Side-chain changes in a minibinder against a peptidase C39-like protein

A phenylalanine on one strand of the target, a peptidase C39-like domain-containing protein from Saccharopolyspora, marks the site addressed by this 67-residue minibinder. All structures and effects described here are computed, and none has been confirmed by experiment.

Target sequence: MLLRVEPTEHGPDRTHGSGPAQHVLALVVERQERADWCWAAVACSVARFWGCHDWSQERVAAATPRPGQPSSGSDFARLDDALSAVGCFDHWSPGHPGFARLATEIAVGRPVGVQVQAADFAHFVLVIGYHRGRRELQIADPAHGPSVQPCDRFPICYPPVPGFWQGTYWTRPPVNR

Starting binder sequence: MEKERKEFEKFLDKFLEKLSDPDADGYISKMKFRDREEFREVIKALIDIYKANGFDVKPYVERLKKQ

Predicted starting complex, target first:
Amino acid sequence: MLLRVEPTEHGPDRTHGSGPAQHVLALVVERQERADWCWAAVACSVARFWGCHDWSQERVAAATPRPGQPSSGSDFARLDDALSAVGCFDHWSPGHPGFARLATEIAVGRPVGVQVQAADFAHFVLVIGYHRGRRELQIADPAHGPSVQPCDRFPICYPPVPGFWQGTYWTRPPVNR
Amino acid sequence: MEKERKEFEKFLDKFLEKLSDPDADGYISKMKFRDREEFREVIKALIDIYKANGFDVKPYVERLKKQ
Repeated sequence: MLLRVEPTEHGPDRTHGSGPAQHVLALVVERQERADWCWAAVACSVARFWGCHDWSQERVAAATPRPGQPSSGSDFARLDDALSAVGCFDHWSPGHPGFARLATEIAVGRPVGVQVQAADFAHFVLVIGYHRGRRELQIADPAHGPSVQPCDRFPICYPPVPGFWQGTYWTRPPVNR
Repeated sequence: MEKERKEFEKFLDKFLEKLSDPDADGYISKMKFRDREEFREVIKALIDIYKANGFDVKPYVERLKKQ
């Protein structure tokens, strides 16, 4: 569930990112077309968010390298490679970067990719919003739909997928917009 | 939650075991880490999450130092 609320207050947050008390990006993530294409859906949706409408998940998949993958098995790619294929990858960092850093990124208009690490697979979702007073994140999930997650619990608790926040994929607008 | 904490501890224990295993490159690649250095950095980040939740991280820090 995506929450669209207008910012109303900035004052009590001691972490002091600039920007409103809450913000949600106008990004609706595509439902993944295949069970193993969360990376393609996320990358395609990020590209569309920044005005690049010529991508499809199939086109993203055709453009994304799969280094180190066996020739058989699931069709999985890393999100940094998929975002790079659409021109929207900035950098990767390990683990959860903290609420203030996420809120700052959303406030300047940049969705943030998240790798949720389960026991035997990885899943990619997007942070597209925050609420500073409640310390909540709005999550766009190409498999499980929108949700609101407590930032203080999401590092180890993501109810749609039992797993943890393994890494963060920072995005950027494409150079040739 | 106690259930999520127990699952997190299982991941952390398994990751530290695999980091010390010279034959674990297949596992590391399957779990979509780029290499052992990225894997080690993620383990550090997980230990920090565990500490921030008020848990004793000393055993995990000592295991990581032995790598």

That phenylalanine is target F164, and it meets the binder's first and third helices. The third helix also crosses target W92 and P94, while the loop preceding it runs past target F76, R78 and D80. Each candidate carries one binder mutation and is compared with the reference, the best design so far, which is initially the starting binder.

K32E, in the binder loop, is predicted to diminish binding. Like lysine, glutamate lies against target F76 and makes a backbone hydrogen bond to target R78. The contacts do not explain the loss, and having an arginine nearby is evidently not enough to favor an acid here.

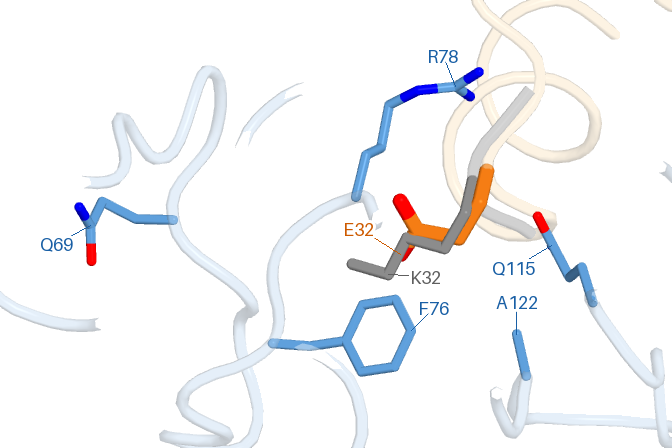
Binder mutation K32E near target F76 and R78, with the old side chain in gray, the new one in orange and target residues in blue. Dashes in these pictures mark polar contacts in a single prediction; some don't hold up in repeat predictions, and the text doesn't count them.

With V42Q, in the third helix, predicted binding is reduced. Valine contacts target W92, P94 and Q166. Glutamine adds a hydrogen bond to the Q166 backbone but leaves W92, and the salt bridge between binder E38 and target R78 disappears. A compact nonpolar side chain probably fits these rings better.

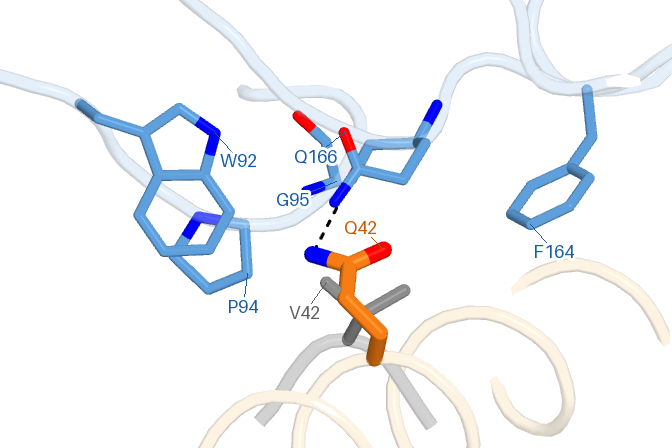
V42Q with target W92, P94 and Q166.

The loop mutation F33E gives a large predicted loss. Phenylalanine rests against target Q166, whereas the glutamate variant cannot be placed reliably on the target, so its contacts are unknown. A charge may be a poor substitute for nonpolar surface here.

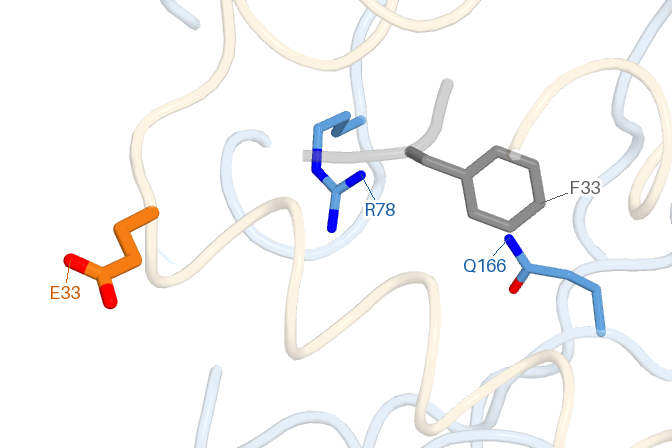
F33E overlaid on the earlier design's pose, with target R78 and Q166.

L46I, in the third helix, is predicted to destabilize the complex. Both isomers touch target F164, leaving the contacts uninformative. Isoleucine branches closer to the backbone, which may suit the helix or the approach to the ring less well.

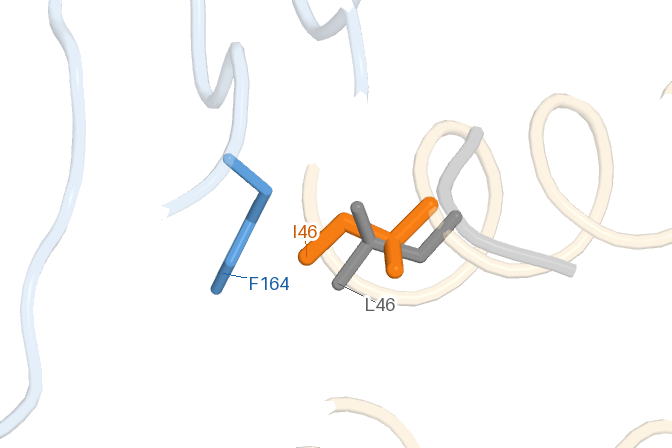
L46I beside target F164.

For the neighboring mutation A45M, predicted binding is reduced. Alanine sits against target P94, and the methionine variant has no dependable modelled position on the target. One possible reading is that the helix passes too close to the proline to admit a long side chain.

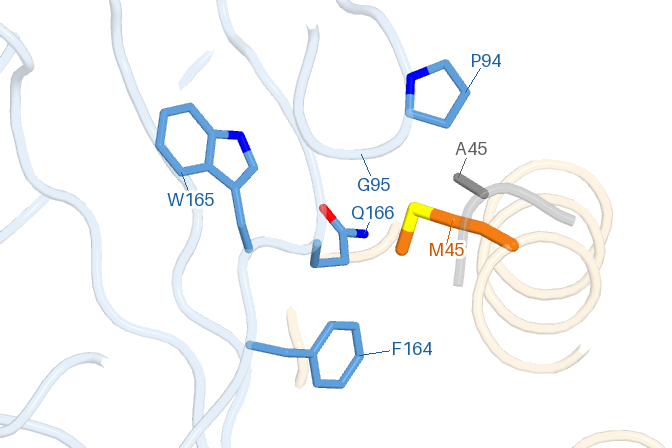
A45M with target P94, G95 and F164.

E38D, in the third helix, is predicted to diminish binding. Glutamate pairs with target R78 and touches target W92. Aspartate keeps only the W92 contact, and the backbone hydrogen bond from binder K32 to R78 also goes. The charge is the same, but one methylene less probably leaves it short of the arginine.

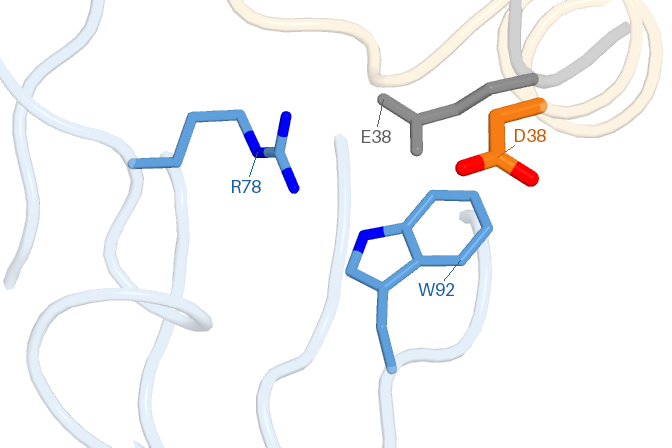
E38D with target R78 and W92.

R34K, in the loop, is predicted to boost binding. Arginine forms a salt bridge with target D80 but holds its positive charge close to target R78. Lysine still touches R78, with neither the bridge nor the close approach of like charges. Binder M31 gains a backbone hydrogen bond to target Q117, and binder K32 reaches target A122. Relief of repulsion plausibly outweighs the lost bridge, and this candidate becomes the reference.

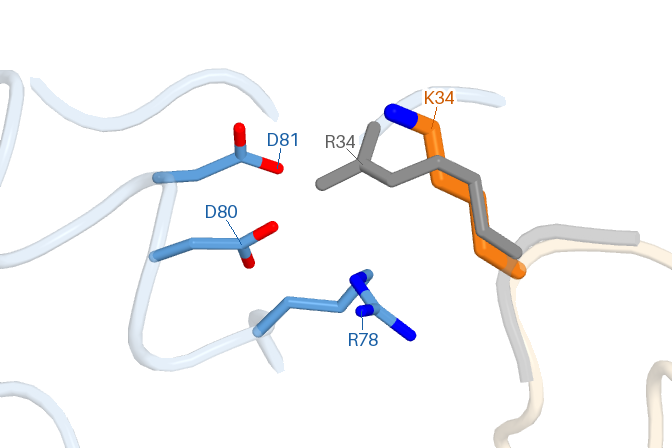
R34K with target R78, D80 and D81.

With F33I in the loop, predicted binding is essentially unchanged. Isoleucine takes over the contact with target Q166, while the backbone hydrogen bond of binder M31 moves from target Q117 to Q115. In this background an aliphatic group appears able to replace the ring, but the reference keeps phenylalanine.

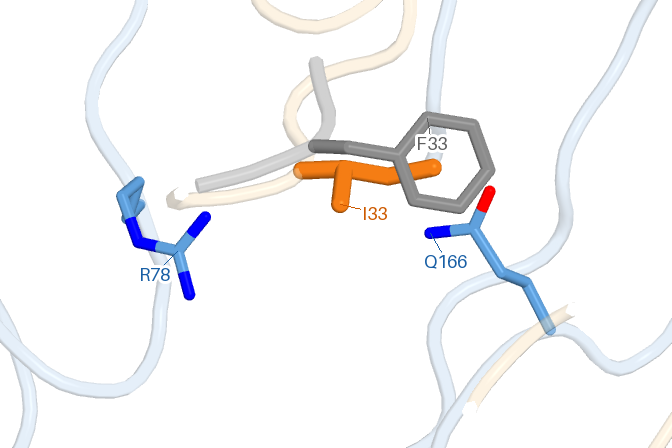
F33I with target R78 and Q166.

S29I, in the second helix, yields a predicted gain and is carried forward. Neither serine nor isoleucine touches the target consistently, so interface contacts offer no explanation. The larger nonpolar side chain might act indirectly by steadying this part of the binder.

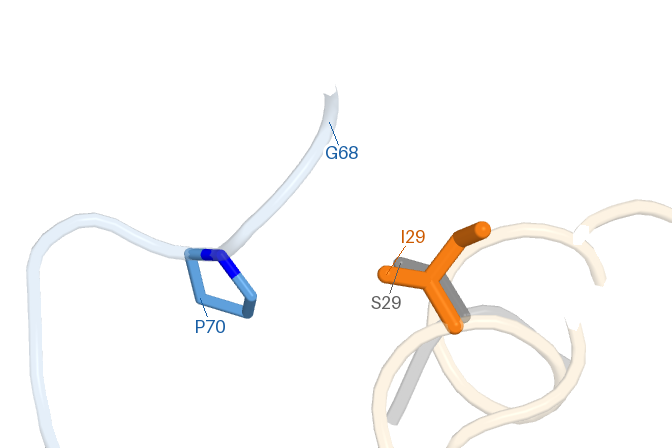
S29I with target G68 and P70.

F15Y, in the first helix, is predicted to destabilize the complex. Either ring meets target F164. With tyrosine, binder E4 gains target I156 and binder M31 loses target A119. The added hydroxyl finds no hydrogen-bond partner on the target and may be costly in nonpolar surroundings.

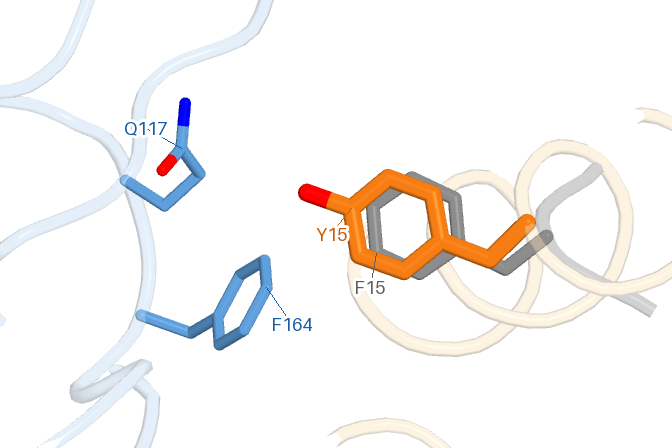
F15Y with target Q117 and F164.

With E38F, in the third helix, predicted binding is greatly reduced. Phenylalanine retains the contact with target W92 but cannot form the salt bridge to target R78. Binder M31 loses target Q117 and A119, and new salt bridges from the first helix do not compensate. Together with E38D, this suggests that the position needs both negative charge and reach.

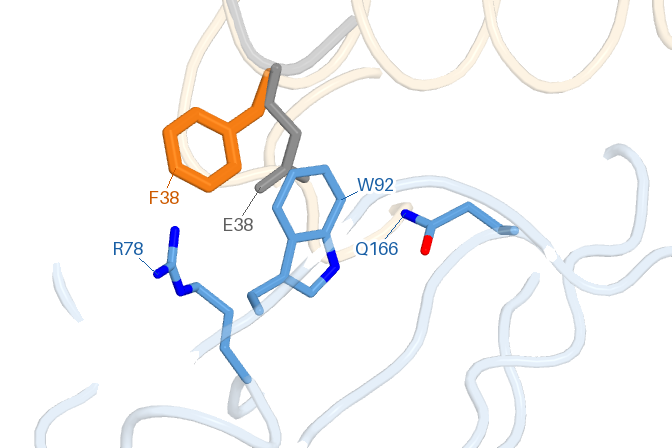
E38F with target R78, W92 and Q166.

L46M, in the third helix, produces a large predicted gain and enters the reference. Methionine, like leucine, contacts target F164, but binder I49 moves from target P155 to L3, and binder E4 picks up target I156. Given the loss with isoleucine, hydrophobicity alone seems insufficient. A flexible, unbranched chain may let the helices settle better around the ring.

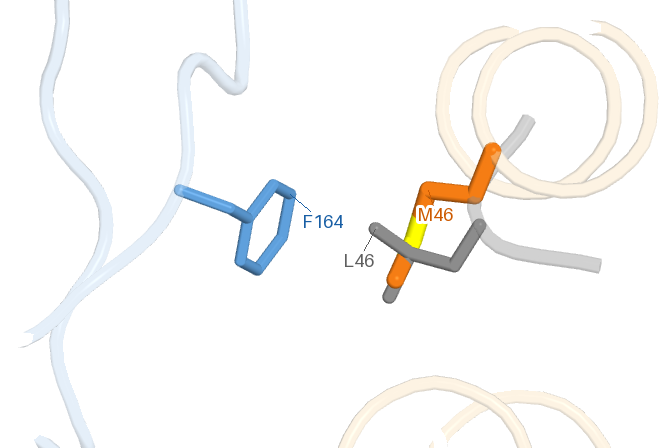
L46M beside target F164.

F11Q, in the first helix, is predicted to diminish binding. Phenylalanine spans target A118, A119 and F164. Glutamine keeps F164 and hydrogen-bonds to the A118 backbone, but covers neither alanine. Binder I49 returns to target P155, and binder N53 loses the contacts it has in the reference with target L3 and the R4 backbone. As at position 42, a new hydrogen bond apparently fails to repay lost nonpolar packing.

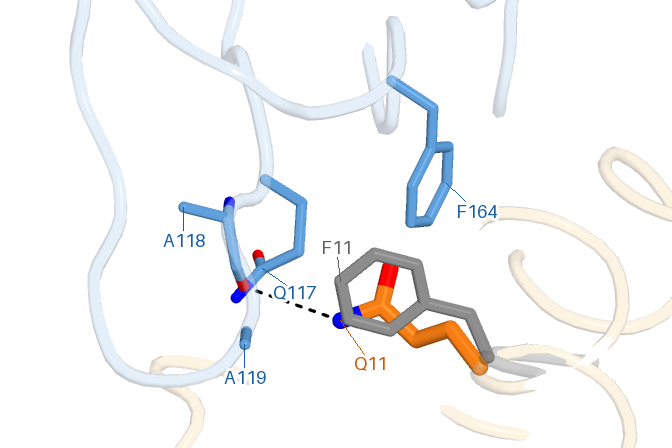
F11Q with target A118, A119 and F164.

For E7F, also in the first helix, predicted binding is reduced. Glutamate has no persistent target partner, whereas phenylalanine reaches target P162 and G163. Binder I49 and N53, however, again leave target L3, and the hydrogen bond to target R4 breaks. The added bulk may shift the binder at the expense of those distant contacts.

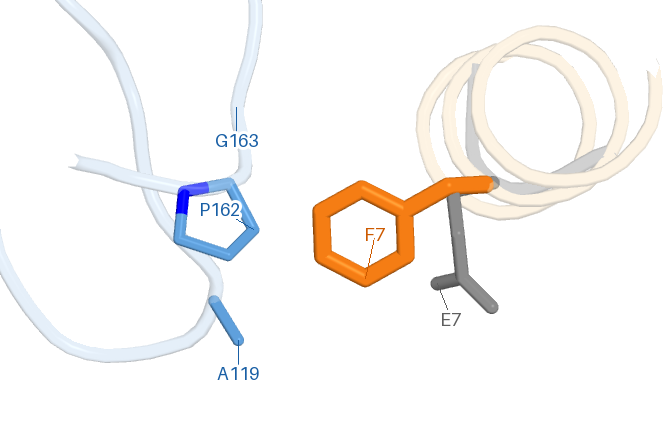
E7F with target P162 and G163.

F33I, now made in the loop of a reference containing I29 and M46, gives a predicted loss. Isoleucine again preserves the contact with target Q166, and binder M31 gains a backbone hydrogen bond to target Q115. These contacts do not account for the decline, but the earlier tolerance seems to depend on the surrounding sequence.

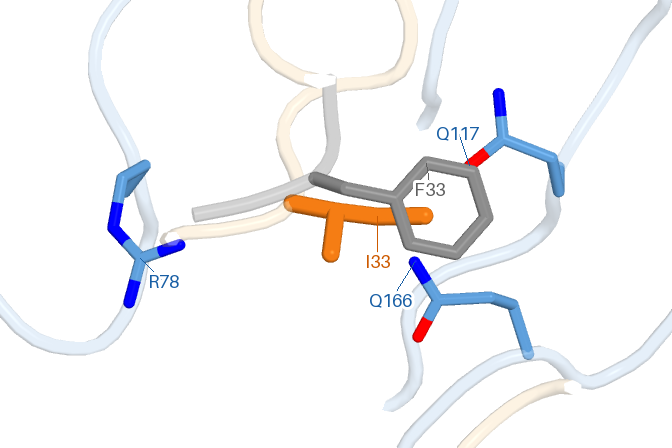
F33I with target R78, Q117 and Q166.

F8Y, in the first helix, leaves predicted binding about unchanged and is not retained. Both rings lie against target I156 and F164. The hydroxyl presumably has more room or better access to water here than at position 15.

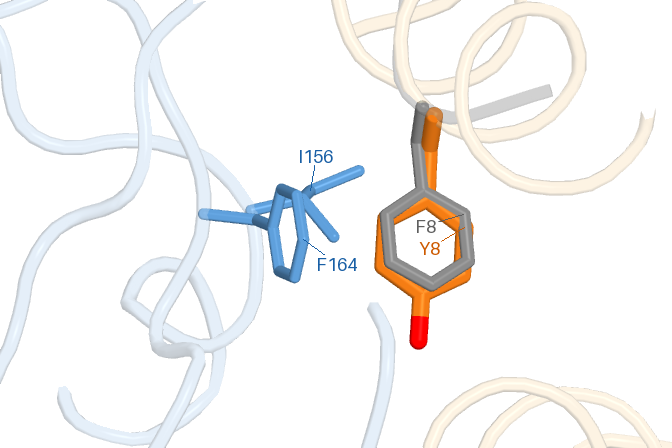
F8Y with target I156 and F164.

M31R, in the second helix, is predicted to destabilize the complex. Methionine lies against target A119 and makes a backbone hydrogen bond to target Q117. Arginine replaces both with a hydrogen bond to the A119 backbone and forms no salt bridge with target D120. The uncharged chain probably covers the alanine better.

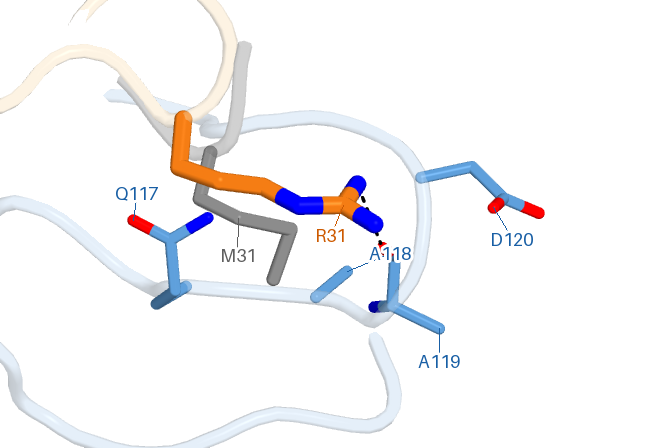
M31R with target Q117, A119 and D120.

E4T, in the first helix, results in a large predicted loss. Glutamate touches target I156 and C157, while the shorter threonine reaches only I156. Binder I49 slips back to target P155, and binder N53 releases target L3 and R4. Length may matter here, as may threonine's lower preference for helices.

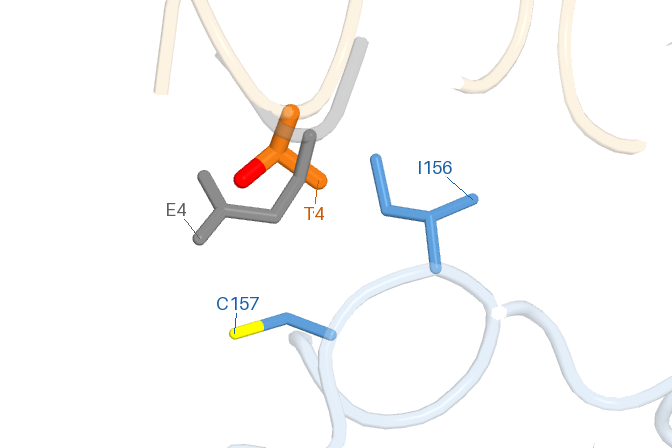
E4T with target I156 and C157.

The best design combines S29I, R34K and L46M. Its predicted binding is greatly improved over the start, and its interface is modelled with confidence.

Final binder sequence: MEKERKEFEKFLDKFLEKLSDPDADGYIIKMKFKDREEFREVIKAMIDIYKANGFDVKPYVERLKKQ

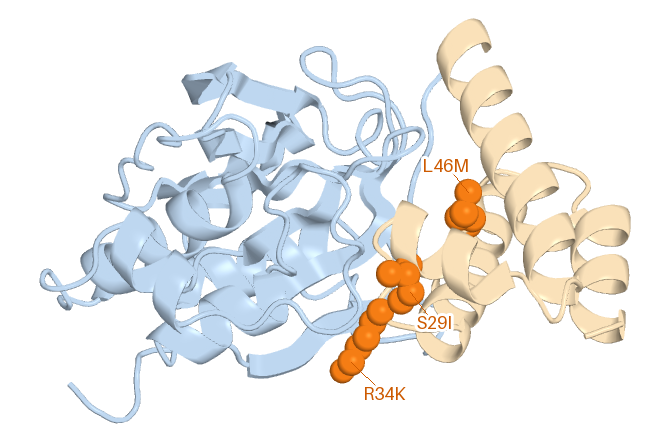
The final complex, with the target in pale blue, the binder in pale orange and the side chains that differ from the start as orange spheres.

For this target, the predictions favor nonpolar cover around target F164, with binder phenylalanines at 11 and 15, phenylalanine or tyrosine at 8, and methionine at 46. Along target W92 and P94 they favor a compact valine at binder position 42 and alanine at 45. Near target R78, the preferred binder residues are glutamate at 38 for the salt bridge, lysine over arginine at 34, and lysine over glutamate at 32. Binder M31 and F33 supply nonpolar surface to target A119 and Q166, and isoleucine is favored at 29 without a steady target contact.

The predictions also favor keeping binder E4 against target I156 and C157, and binder I49 and N53 against the target's N-terminal segment. They weigh against shortening binder side chains 4 or 38, enlarging 45, placing a ring at 7, introducing charge at 31 or 33, and trading nonpolar packing for an isolated hydrogen bond.